# Shaping a nanobody against an Arabidopsis glycosyltransferase

The target is glycosyltransferase family protein 64 C3 from Arabidopsis thaliana: DPDPCDATNQREFQKLRSDQITVLINGYSEYRIPLLQTIVASYSSSSIVSSILVLWGNPSTPDQLLDQLYQNLTQYSPGSASISLIQQSSSSLNARFLPRSSVDTRAVLICDDDVEIDQRSLEFAFSVWKSNPDRLVGTFVRSHGFDLQGKEWIYTVHPDKYSIVLTKFMMMKQDYLFEYSCKGGVEMEEMRMIVDQMRNCEDILMNFVAADRLRAGPIMVGAERVRDWGDARNEEVEERVRDVGLSSRRVEHRKRRGNCIREFHRVMGKMPLMYSYGKVVNSVGEQGLCRKAGKLVFCDRD

The starting binder is a nanobody (VHH): QVQLQESGGGLVQPGGSLRLSCAASGFTFSDYWMSWVRQAPGEGREWVSDISGSGGYTYYADSVKGRFTIARDNVKNTLYLLMDSLKSDDTAVYYCARELYYDSSDEGYFDYWGQGTQVTVSS

Backbone model:
């Protein structure tokens, strides 16, 4: 019965836990349940994870399968993190960003059911976020751009800058859940409807929200080991899947996300996305190579 | 149980026209983007076109743009592909596919497919 947008239920930032994060992970594909279970177990093993909320968005999934999923999530996930399985009332992608009273941490990690990241890199990302709590922090980035020939905003990848963190791994201040879902009036309502129409682009819209509020770009962090199972080229787990990514479809997908950027720009009347440069990495000793006694070694080494 | 069943294929001469249909059941049809994908003999699958749940957005592969029109009827839960100016290169099995729901993927995925309908363009 709680209204997620009742502002009297918002907790002061200072009273939220500063030493841990809440993981919000989407699940939809029944074929990915074994991978989802592995990913949840991995996150649960980290001391910085307070709770994990698995947000199940497929309304066609049988209750028996969801019961088995929940049992497996709790049985095979070591550690003290609480684990919840939430069957969403709709298939809307906007629902992944609903404020939830069970989130008692300053930071949330938004992630998908197809990305694995190692524990040291998770902890490093949290350290970077703690130094930059108003910024979106993530491992996967993209860019907006302006196509001069077409005279339009596009979704793209630049080699030396970025403006968009993907929900594959997006760490953020939990306040952004309320900002996205509950504020911005009719403009945000229209933009959330665009996300529903596109069945896409909630990550881009969150980047718009954060950039508009902060007037700064996101932060990319490096990871020591990451696996992105969303790449259709990985066949080991999916050998009976008949659908792999189609090259002509990648162009359509980028055009669709470019359309989202143009629609969000039209609704807001401005382009709040800002570029960031560089990647933060967990490495002190790799400052280039120097020749010492005829050998190449890292510089600034005793 | 999600089911997709194509129909309307056949043999046509170059320059001819054909309308394919795909009957959908077992899910809320209007919530999903739908695609047509084709596979020519001895070749891989080629994405042809897609359409948003409401029908308000459509996209086409360059090879068919201007000749093919995708449409849907959300009352009848039916997807269509209207094919004009057919060429021999259009000979293929045509599949109806439901888009997998992932927002951050650079590649789209289809979680359910029909069994296909054969289109043959021969002179």
């Amino acid at each position: 019965d709680p209204d997620p947008c009742d502002a009297t239920n918002q907790r002061e930032f200072q009273k939220l836990r500063s030493d841990q994060i809440t993981v919000l992970i989407n699940g939809y594909s029944e074929y990915r349940i074994p991978l989802l279970q592995t990913i949840v177990a991995s996150y649960s093993s980290s001391s910085i994870v307070s709770s994990i909320l698995v947000l199940w968005g497929n309304p066609s999934t049988p209750d028996q399968l969801l019961d088995q999923l929940y049992q497996n999530l709790t049985q095979y996930s070591p550690g003290s993190a609480s684990i919840s399985l939430i069957q969403q009332s709709s298939s809307s992608l906007n629902a992944r960003f609903l404020p939830r009273s069970s989130v008692d941490t300053r930071a949330v990690l938004i992630c998908d059911d197809d990305v694995e990241i190692d524990q040291r890199s998770l902890e490093f990302a949290f350290s970077v976020w703690k130094s930059n709590p108003d910024r979106l922090v993530g491992t996967f980035v993209r860019s907006h751009g302006f196509d001069l020939q077409g005279k339009e905003w596009i979704y793209t990848v630049h080699p030396d800058k970025y403006s968009i963190v993907l929900t594959k791994f997006m760490m953020m201040k939990q306040d952004y859940l309320f900002e996205y879902s509950c504020k911005g009036g009719v403009e945000m309502e229209e933009m959330r409807m665009i996300v529903d129409q596109m069945r896409n682009c909630e990550d881009i819209l969150m980047n718009f929200v954060a950039a508009d509020r902060l007037r700064a770009g996101p932060i990319m962090v490096g990871a020591e080991r990451v696996r992105d199972w969303g790449d259709a080229r990985n066949e080991e787990v999916e050998e009976r899947v008949r659908d792999v990514g189609l090259s002509s479809r990648r162009v359509e997908h980028r055009k669709r996300r470019g359309n989202c950027i143009r629609e969000f720009h039209r609704v807001m009347g401005k382009m709040p996305l800002m570029y960031s440069y560089g990647k933060v990495v967990n490495s002190v000793g790799e400052q280039g190579l120097c020749r010492k006694a005829g050998k190449l070694v890292f510089c600034d080494r005793d | 149980q999600v089911q997709l069943q194509e129909s309307g294929g056949g043999l046509v001469q170059p320059g001819g026209s054909l309308r394919l249909s795909c009957a959908a059941s077992g899910f809320t049809f209007s919530d999903y983007w739908m695609s047509w994908v084709r596979q020519a003999p001895g070749e891989g699958r080629e994405w042809v076109s897609d359409i948003s749940g409401s029908g308000g957005y459509t996209y086409y592969a360059d090879s068919v743009k201007g000749r093919f029109t995708i449409a849907r009827d959300n009352v009848k839960n039916t997807l269509y592909l209207l094919m004009d100016s057919l060429k021999s290169d259009d000979t293929a099995v045509y599949y109806c596919a439901r888009e997998l729901y992932y927002d951050s993927s650079d590649e789209g995925y289809f979680d359910y497919w029909g069994q296909g309908t054969q289109v043959t363009v021969s002179s």

Numbering is sequential along each chain, with no antibody scheme. The target site includes a charged helix bearing Arg249, Glu252, Lys255 and Arg256, beside a patch formed by Gln197, Met198 and Arg199. The nanobody's third binding loop, CDR3, starts out reaching toward target Asp112 and His253.

Structures and outcomes here are computed rather than measured, so every verdict on binding is a prediction drawn from a modeled interface. Each candidate is compared with its parent, the best design so far.

## 1. Serine 105 to threonine, aspartate 106 to glycine

Versus the parent, this candidate is probably an equally good binder. Removing CDR3's Asp106 costs a salt bridge to target Arg142, but Gly106 takes over Ser105's backbone hydrogen bond to target His253, and Thr105 rests against target Lys168. The bridge seems dispensable or compensated. The parent stays.

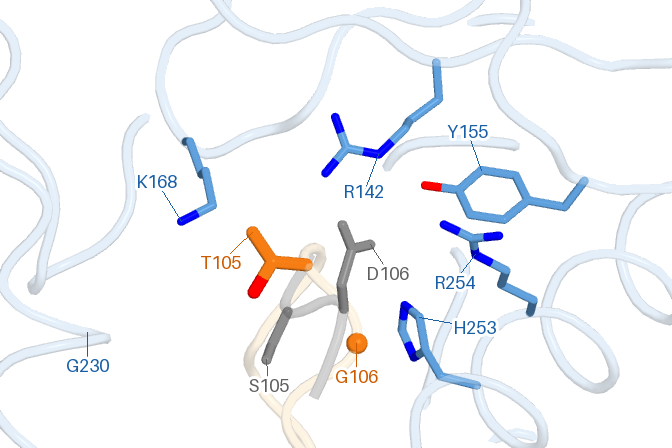
Serine 105 to threonine and aspartate 106 to glycine, with old side chains gray, new ones orange, and target residues including Arg142, Lys168 and His253 blue. In every panel, a dashed line is a polar contact in that particular model; the text goes by what most predictions agree on, which may be fewer bonds.

## 2. Tyrosine 59 to tryptophan, aspartate 106 to glycine

These swaps are expected to weaken binding. In CDR2, Tyr59 lies along the target helix and hydrogen-bonds to its Asn259. Tryptophan bonds to target Glu252 instead and reaches Met198, while Gly106 again gives up the salt bridge. The binder shifts, and its Asp31 and Trp33 lose hydrogen bonds to target Arg199 and Met198. The larger ring may be responsible, but it is not tested alone.

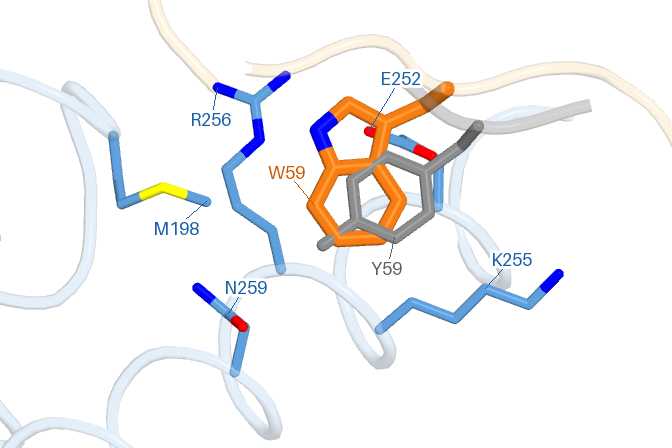
Tyrosine 59 to tryptophan, beside target Met198, Glu252 and Asn259.

## 3. Aspartate 103 to serine, aspartate 106 to glycine

With these swaps, predicted affinity increases. CDR3's Asp103 contacts target Leu93, Asn200 and Arg257, but sits near the acidic Glu202 and Asp203. Neutral Ser103 only brushes target His253, and Gly106 trades the salt bridge for a backbone hydrogen bond to that histidine. Relief of charge repulsion plausibly outweighs the lost contacts. Both swaps carry forward.

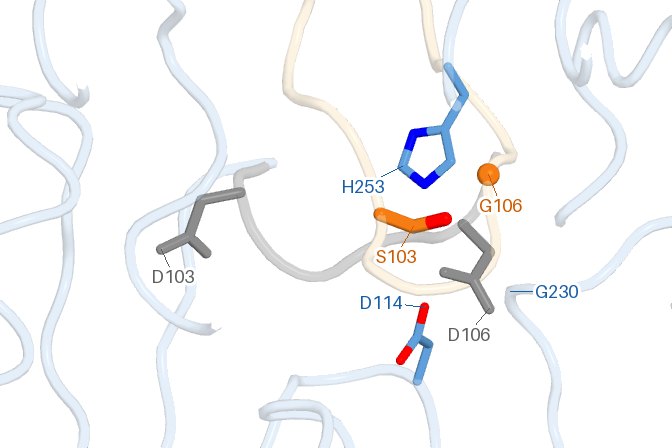
Aspartate 103 to serine and aspartate 106 to glycine near target Asp114, Gly230 and His253, with the old binder overlaid on the new pose.

## 4. Serine 103 to aspartate, tyrosine 112 to histidine

This candidate is probably a weaker binder than its new parent. The restored Asp103 forms a salt bridge with target Arg32 but also approaches the like charge of Asp114. Binder position 112 makes no lasting contact with either side chain, so suspicion falls on the aspartate.

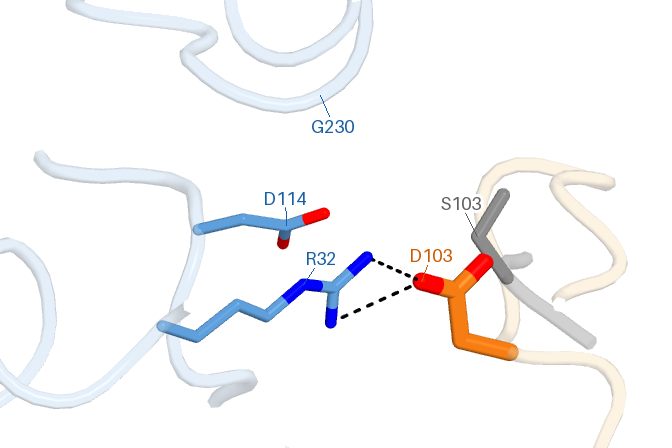
Serine 103 to aspartate, with target Arg32, Asp114 and Gly230.

## 5. Aspartate 50 to lysine, glycine 106 to arginine

This pair is expected to weaken binding severely. The candidate cannot be placed reliably on the target, so there are no new contacts to read. In the parent, CDR2's Asp50 forms salt bridges with target Arg249 and Arg256. Lysine would turn that attraction into repulsion, though a bulky Arg106 may also contribute.

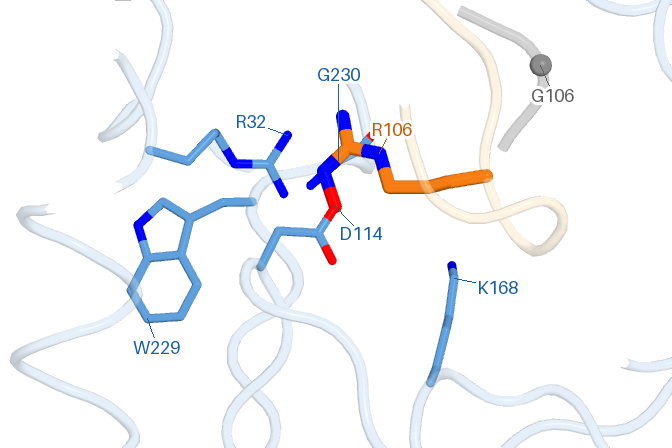
Glycine 106 to arginine near target Arg32, Asp114 and Lys168, with the old binder overlaid on the new pose.

## 6. Serine 104 to glycine

After this swap, modeled affinity holds. CDR3's Ser104 hydrogen-bonds to target Thr167, whereas glycine uses its backbone to bond to target Glu202 and Arg257. One set of polar contacts apparently substitutes for another, and the parent stays.

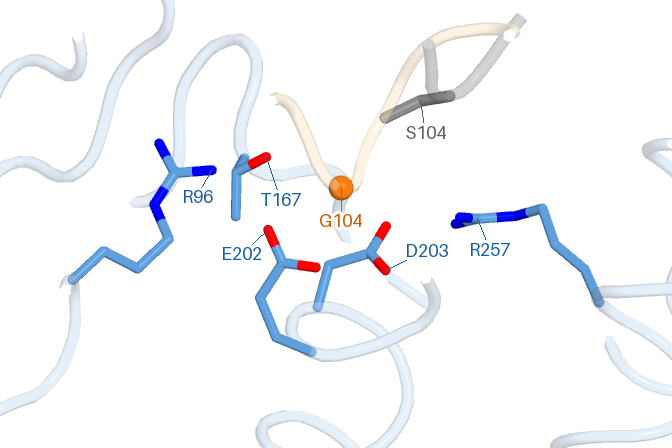
Serine 104 to glycine near target Thr167, Glu202 and Arg257, with the old binder overlaid on the new pose.

## 7. Serine 103 to aspartate

Versus the parent, this variant is probably the weaker binder. Where serine grazes target His253, aspartate again pairs with target Arg32 while sitting near Asp114. This isolates position 103: the acid is unfavorable even without candidate 4's histidine. A salt bridge may not repay the cost of bringing two acids together.

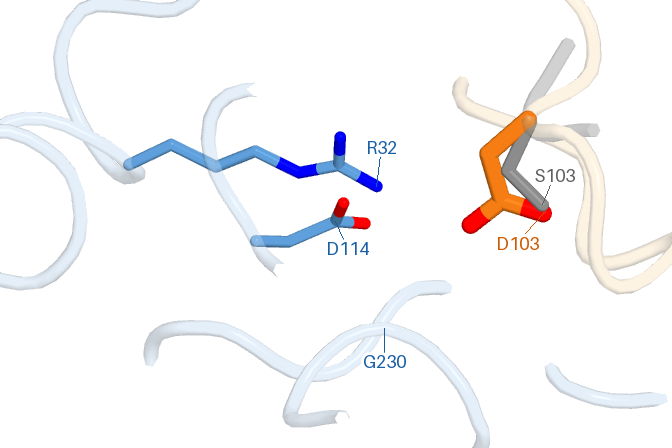
Serine 103 to aspartate alone, beside target Arg32, Asp114 and Gly230.

## 8. Serine 103 to glutamate

The longer acid is expected to weaken binding. Glu103 bridges to target Arg32 and turns the light touch on His253 into a backbone hydrogen bond, but it lies near target Asp113 and Asp114. Extra reach seems to offer no escape from the acidic patch.

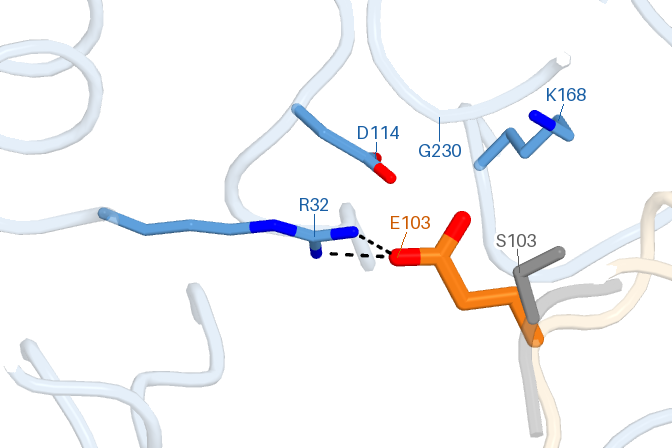
Serine 103 to glutamate, with target Arg32, Asp114 and Lys168.

## 9. Serine 103 to glycine, serine 105 to glycine

As a result of these swaps, predicted affinity increases. Gly103 has no persistent contact. Gly105 exchanges serine's packing against target Lys168 for glancing contacts around it. Elsewhere, binder Glu99 settles against target Arg249, Tyr102 meets target Asn26, and the Gly106 backbone bonds to target Asn200, although Glu107 loses its salt bridge to target Arg250.

Glycine's small size and backbone freedom may let neighboring residues fit better. Both swaps enter the parent.

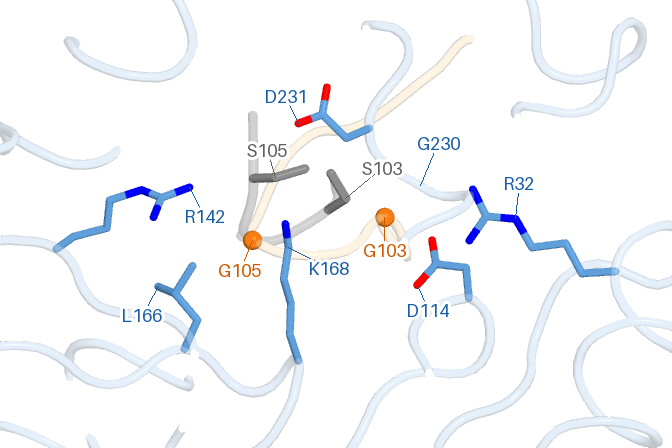
Serines 103 and 105 to glycine, with target Arg32, Asp114, Leu166 and Lys168.

## 10. Glycine 103 to aspartate, glycine 105 to arginine

Against the updated parent, this is probably a far weaker binder. Asp103 finds no steady partner. Arg105 gains a salt bridge to target Asp114 but sits near the positive Arg32 and Lys168. The contacts just gained by binder Glu99 and Gly106 disappear. Bulk and charge may both disturb the loop, and the two swaps' effects cannot be separated.

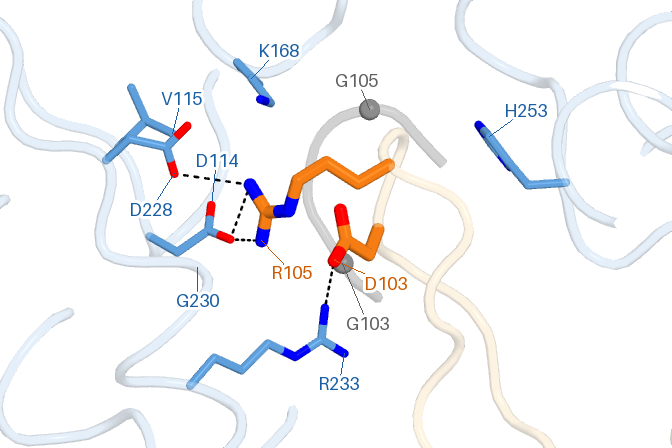
Glycine 103 to aspartate and glycine 105 to arginine, with target Asp114, Lys168 and His253.

## 11. Glycine 103 to aspartate, serine 104 to threonine, glycine 105 to serine

Together these swaps are expected to weaken binding. Ser104's hydrogen bonds to target Asp112 and Asp114 are lost, and all three new residues touch the target only lightly. The binder shifts, again shedding those Glu99 and Gly106 contacts. Even modest additions may crowd or stiffen this stretch.

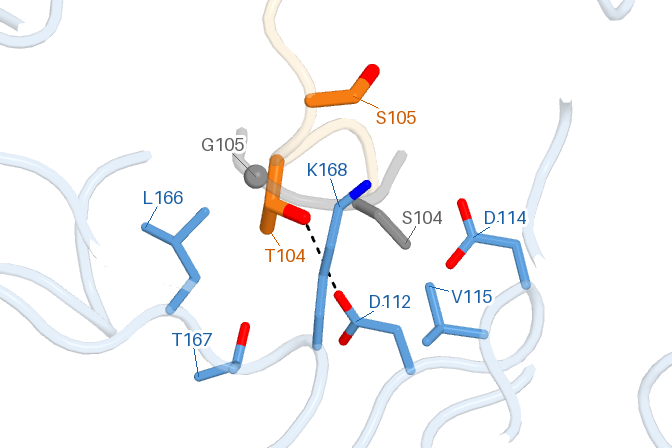
Serine 104 to threonine and glycine 105 to serine, with target Asp112, Asp114 and Lys168.

## 12. Glycine 103 to aspartate, glycine 105 to tyrosine

With this pair, computed affinity decreases. Tyr105 replaces glycine's faint contacts with packing against target Arg142, Lys168 and Asp231, but Asp103 comes near target Asp114. The binder moves, and its Tyr101 and Tyr102 lose packing against target Arg199 and Asn26. The ring's local gain apparently fails to cover the other costs.

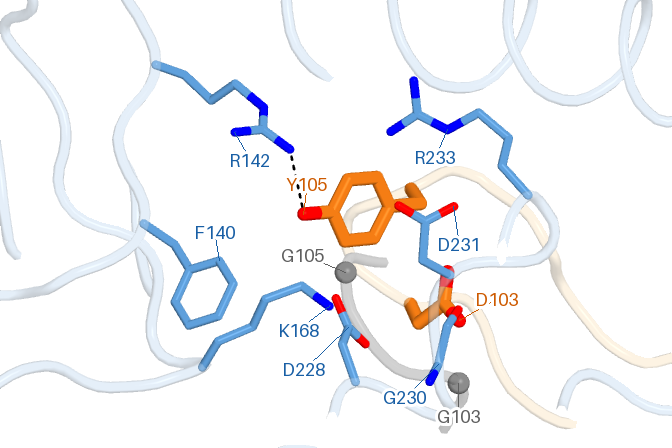
Glycine 103 to aspartate and glycine 105 to tyrosine near target Arg142, Lys168 and Asp231, with the old binder overlaid on the new pose.

## 13. Tyrosine 101 to phenylalanine, serine 104 to glycine, glycine 106 to lysine, tyrosine 109 to tryptophan

Versus the parent, this candidate is probably the weaker binder. Phe101 lacks the hydroxyl for tyrosine's hydrogen bond to target Asn200, and Gly104 gives up serine's bonds to target Asp112 and Asp114. In a shifted pose, Lys106 forms salt bridges with those acids and target Asp228. Trp109 leaves tyrosine's partner, target Asp243, for the nonpolar Ala232, Val244 and Leu246. Much of this looks favorable, so the contacts do not readily explain the result.

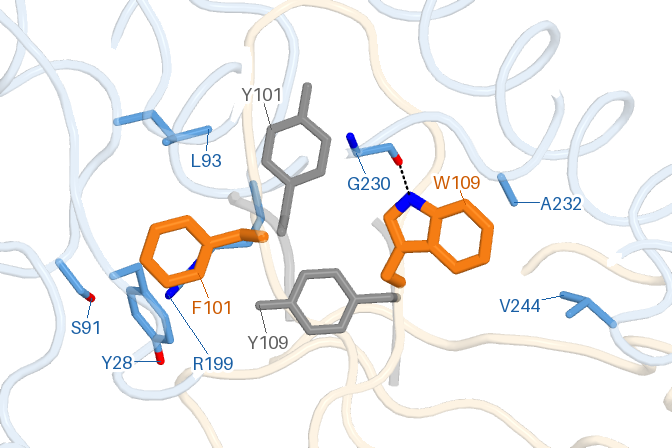
Tyrosine 101 to phenylalanine and tyrosine 109 to tryptophan, with target Tyr28, Arg199, Ala232 and Val244.

## 14. Tyrosine 59 to phenylalanine, serine 104 to glycine, glycine 105 to aspartate, tyrosine 109 to tryptophan

These swaps are expected to improve binding. Phe59 loses the hydrogen bond to target Asn259 but packs against it and Met198. Trp109 moves from target Asp243 to lie across Val244, Ser248, Arg249 and Glu252. Gly104 and Asp105 leave the region around target Asp112, and their backbones bond to target Arg249, which loses its salt bridge to binder Glu99.

As the binder repositions, its Tyr57 and Tyr60 gain hydrogen bonds to target Glu263 and Lys255, respectively. Gly104 and Trp109 also appear in candidate 13, so the benefit seems to depend on the combination. All four swaps are kept.

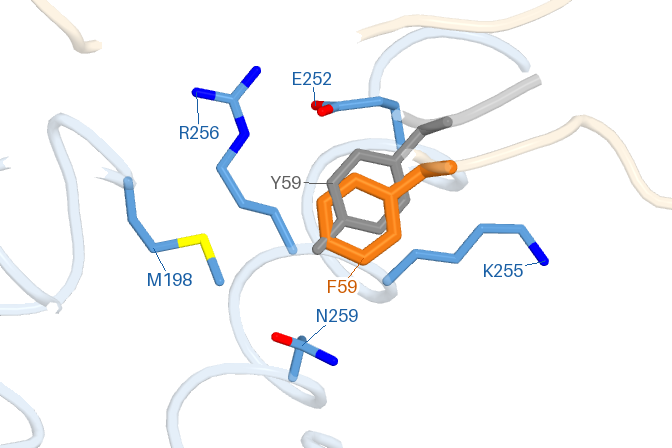
Tyrosine 59 to phenylalanine, with target Met198, Lys255, Arg256 and Asn259.

## What this target wants

Candidate 14 is the best design overall, with a confidently modeled interface and predicted binding far better than the start: QVQLQESGGGLVQPGGSLRLSCAASGFTFSDYWMSWVRQAPGEGREWVSDISGSGGYTFYADSVKGRFTIARDNVKNTLYLLMDSLKSDDTAVYYCARELYYGGDGEGWFDYWGQGTQVTVSS

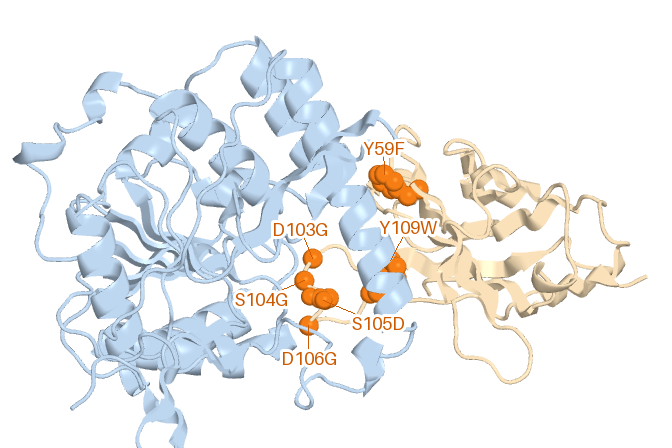
The whole final complex, with the target pale blue, the binder pale orange and side chains that differ from the start as orange spheres.

The predictions favor aromatic side chains across the interface. Binder Trp33, Tyr57 and Phe59 gather around target Met198, Trp47 and Trp109 lie along the charged helix, and Tyr101 and Tyr102 meet target Tyr28. Acids suit the target's basic residues: binder Asp50 and Glu99 pair with Arg256, Asp62 with Lys255, and Glu107 with Arg32 and Arg240. Most of these positions are never swapped, so their importance is inferred from contacts.

Within CDR3, the predictions favor small residues, ending with glycines at 103, 104 and 106 and a loop that bonds through its backbone. Aspartate is accommodated at 105 in the final pose. The clearest thing to avoid is an acid at 103. Lysine at 50, tryptophan at 59, arginine or tyrosine at 105, and long basic side chains at 106 also appear only in candidates predicted to be weaker, though always alongside other swaps.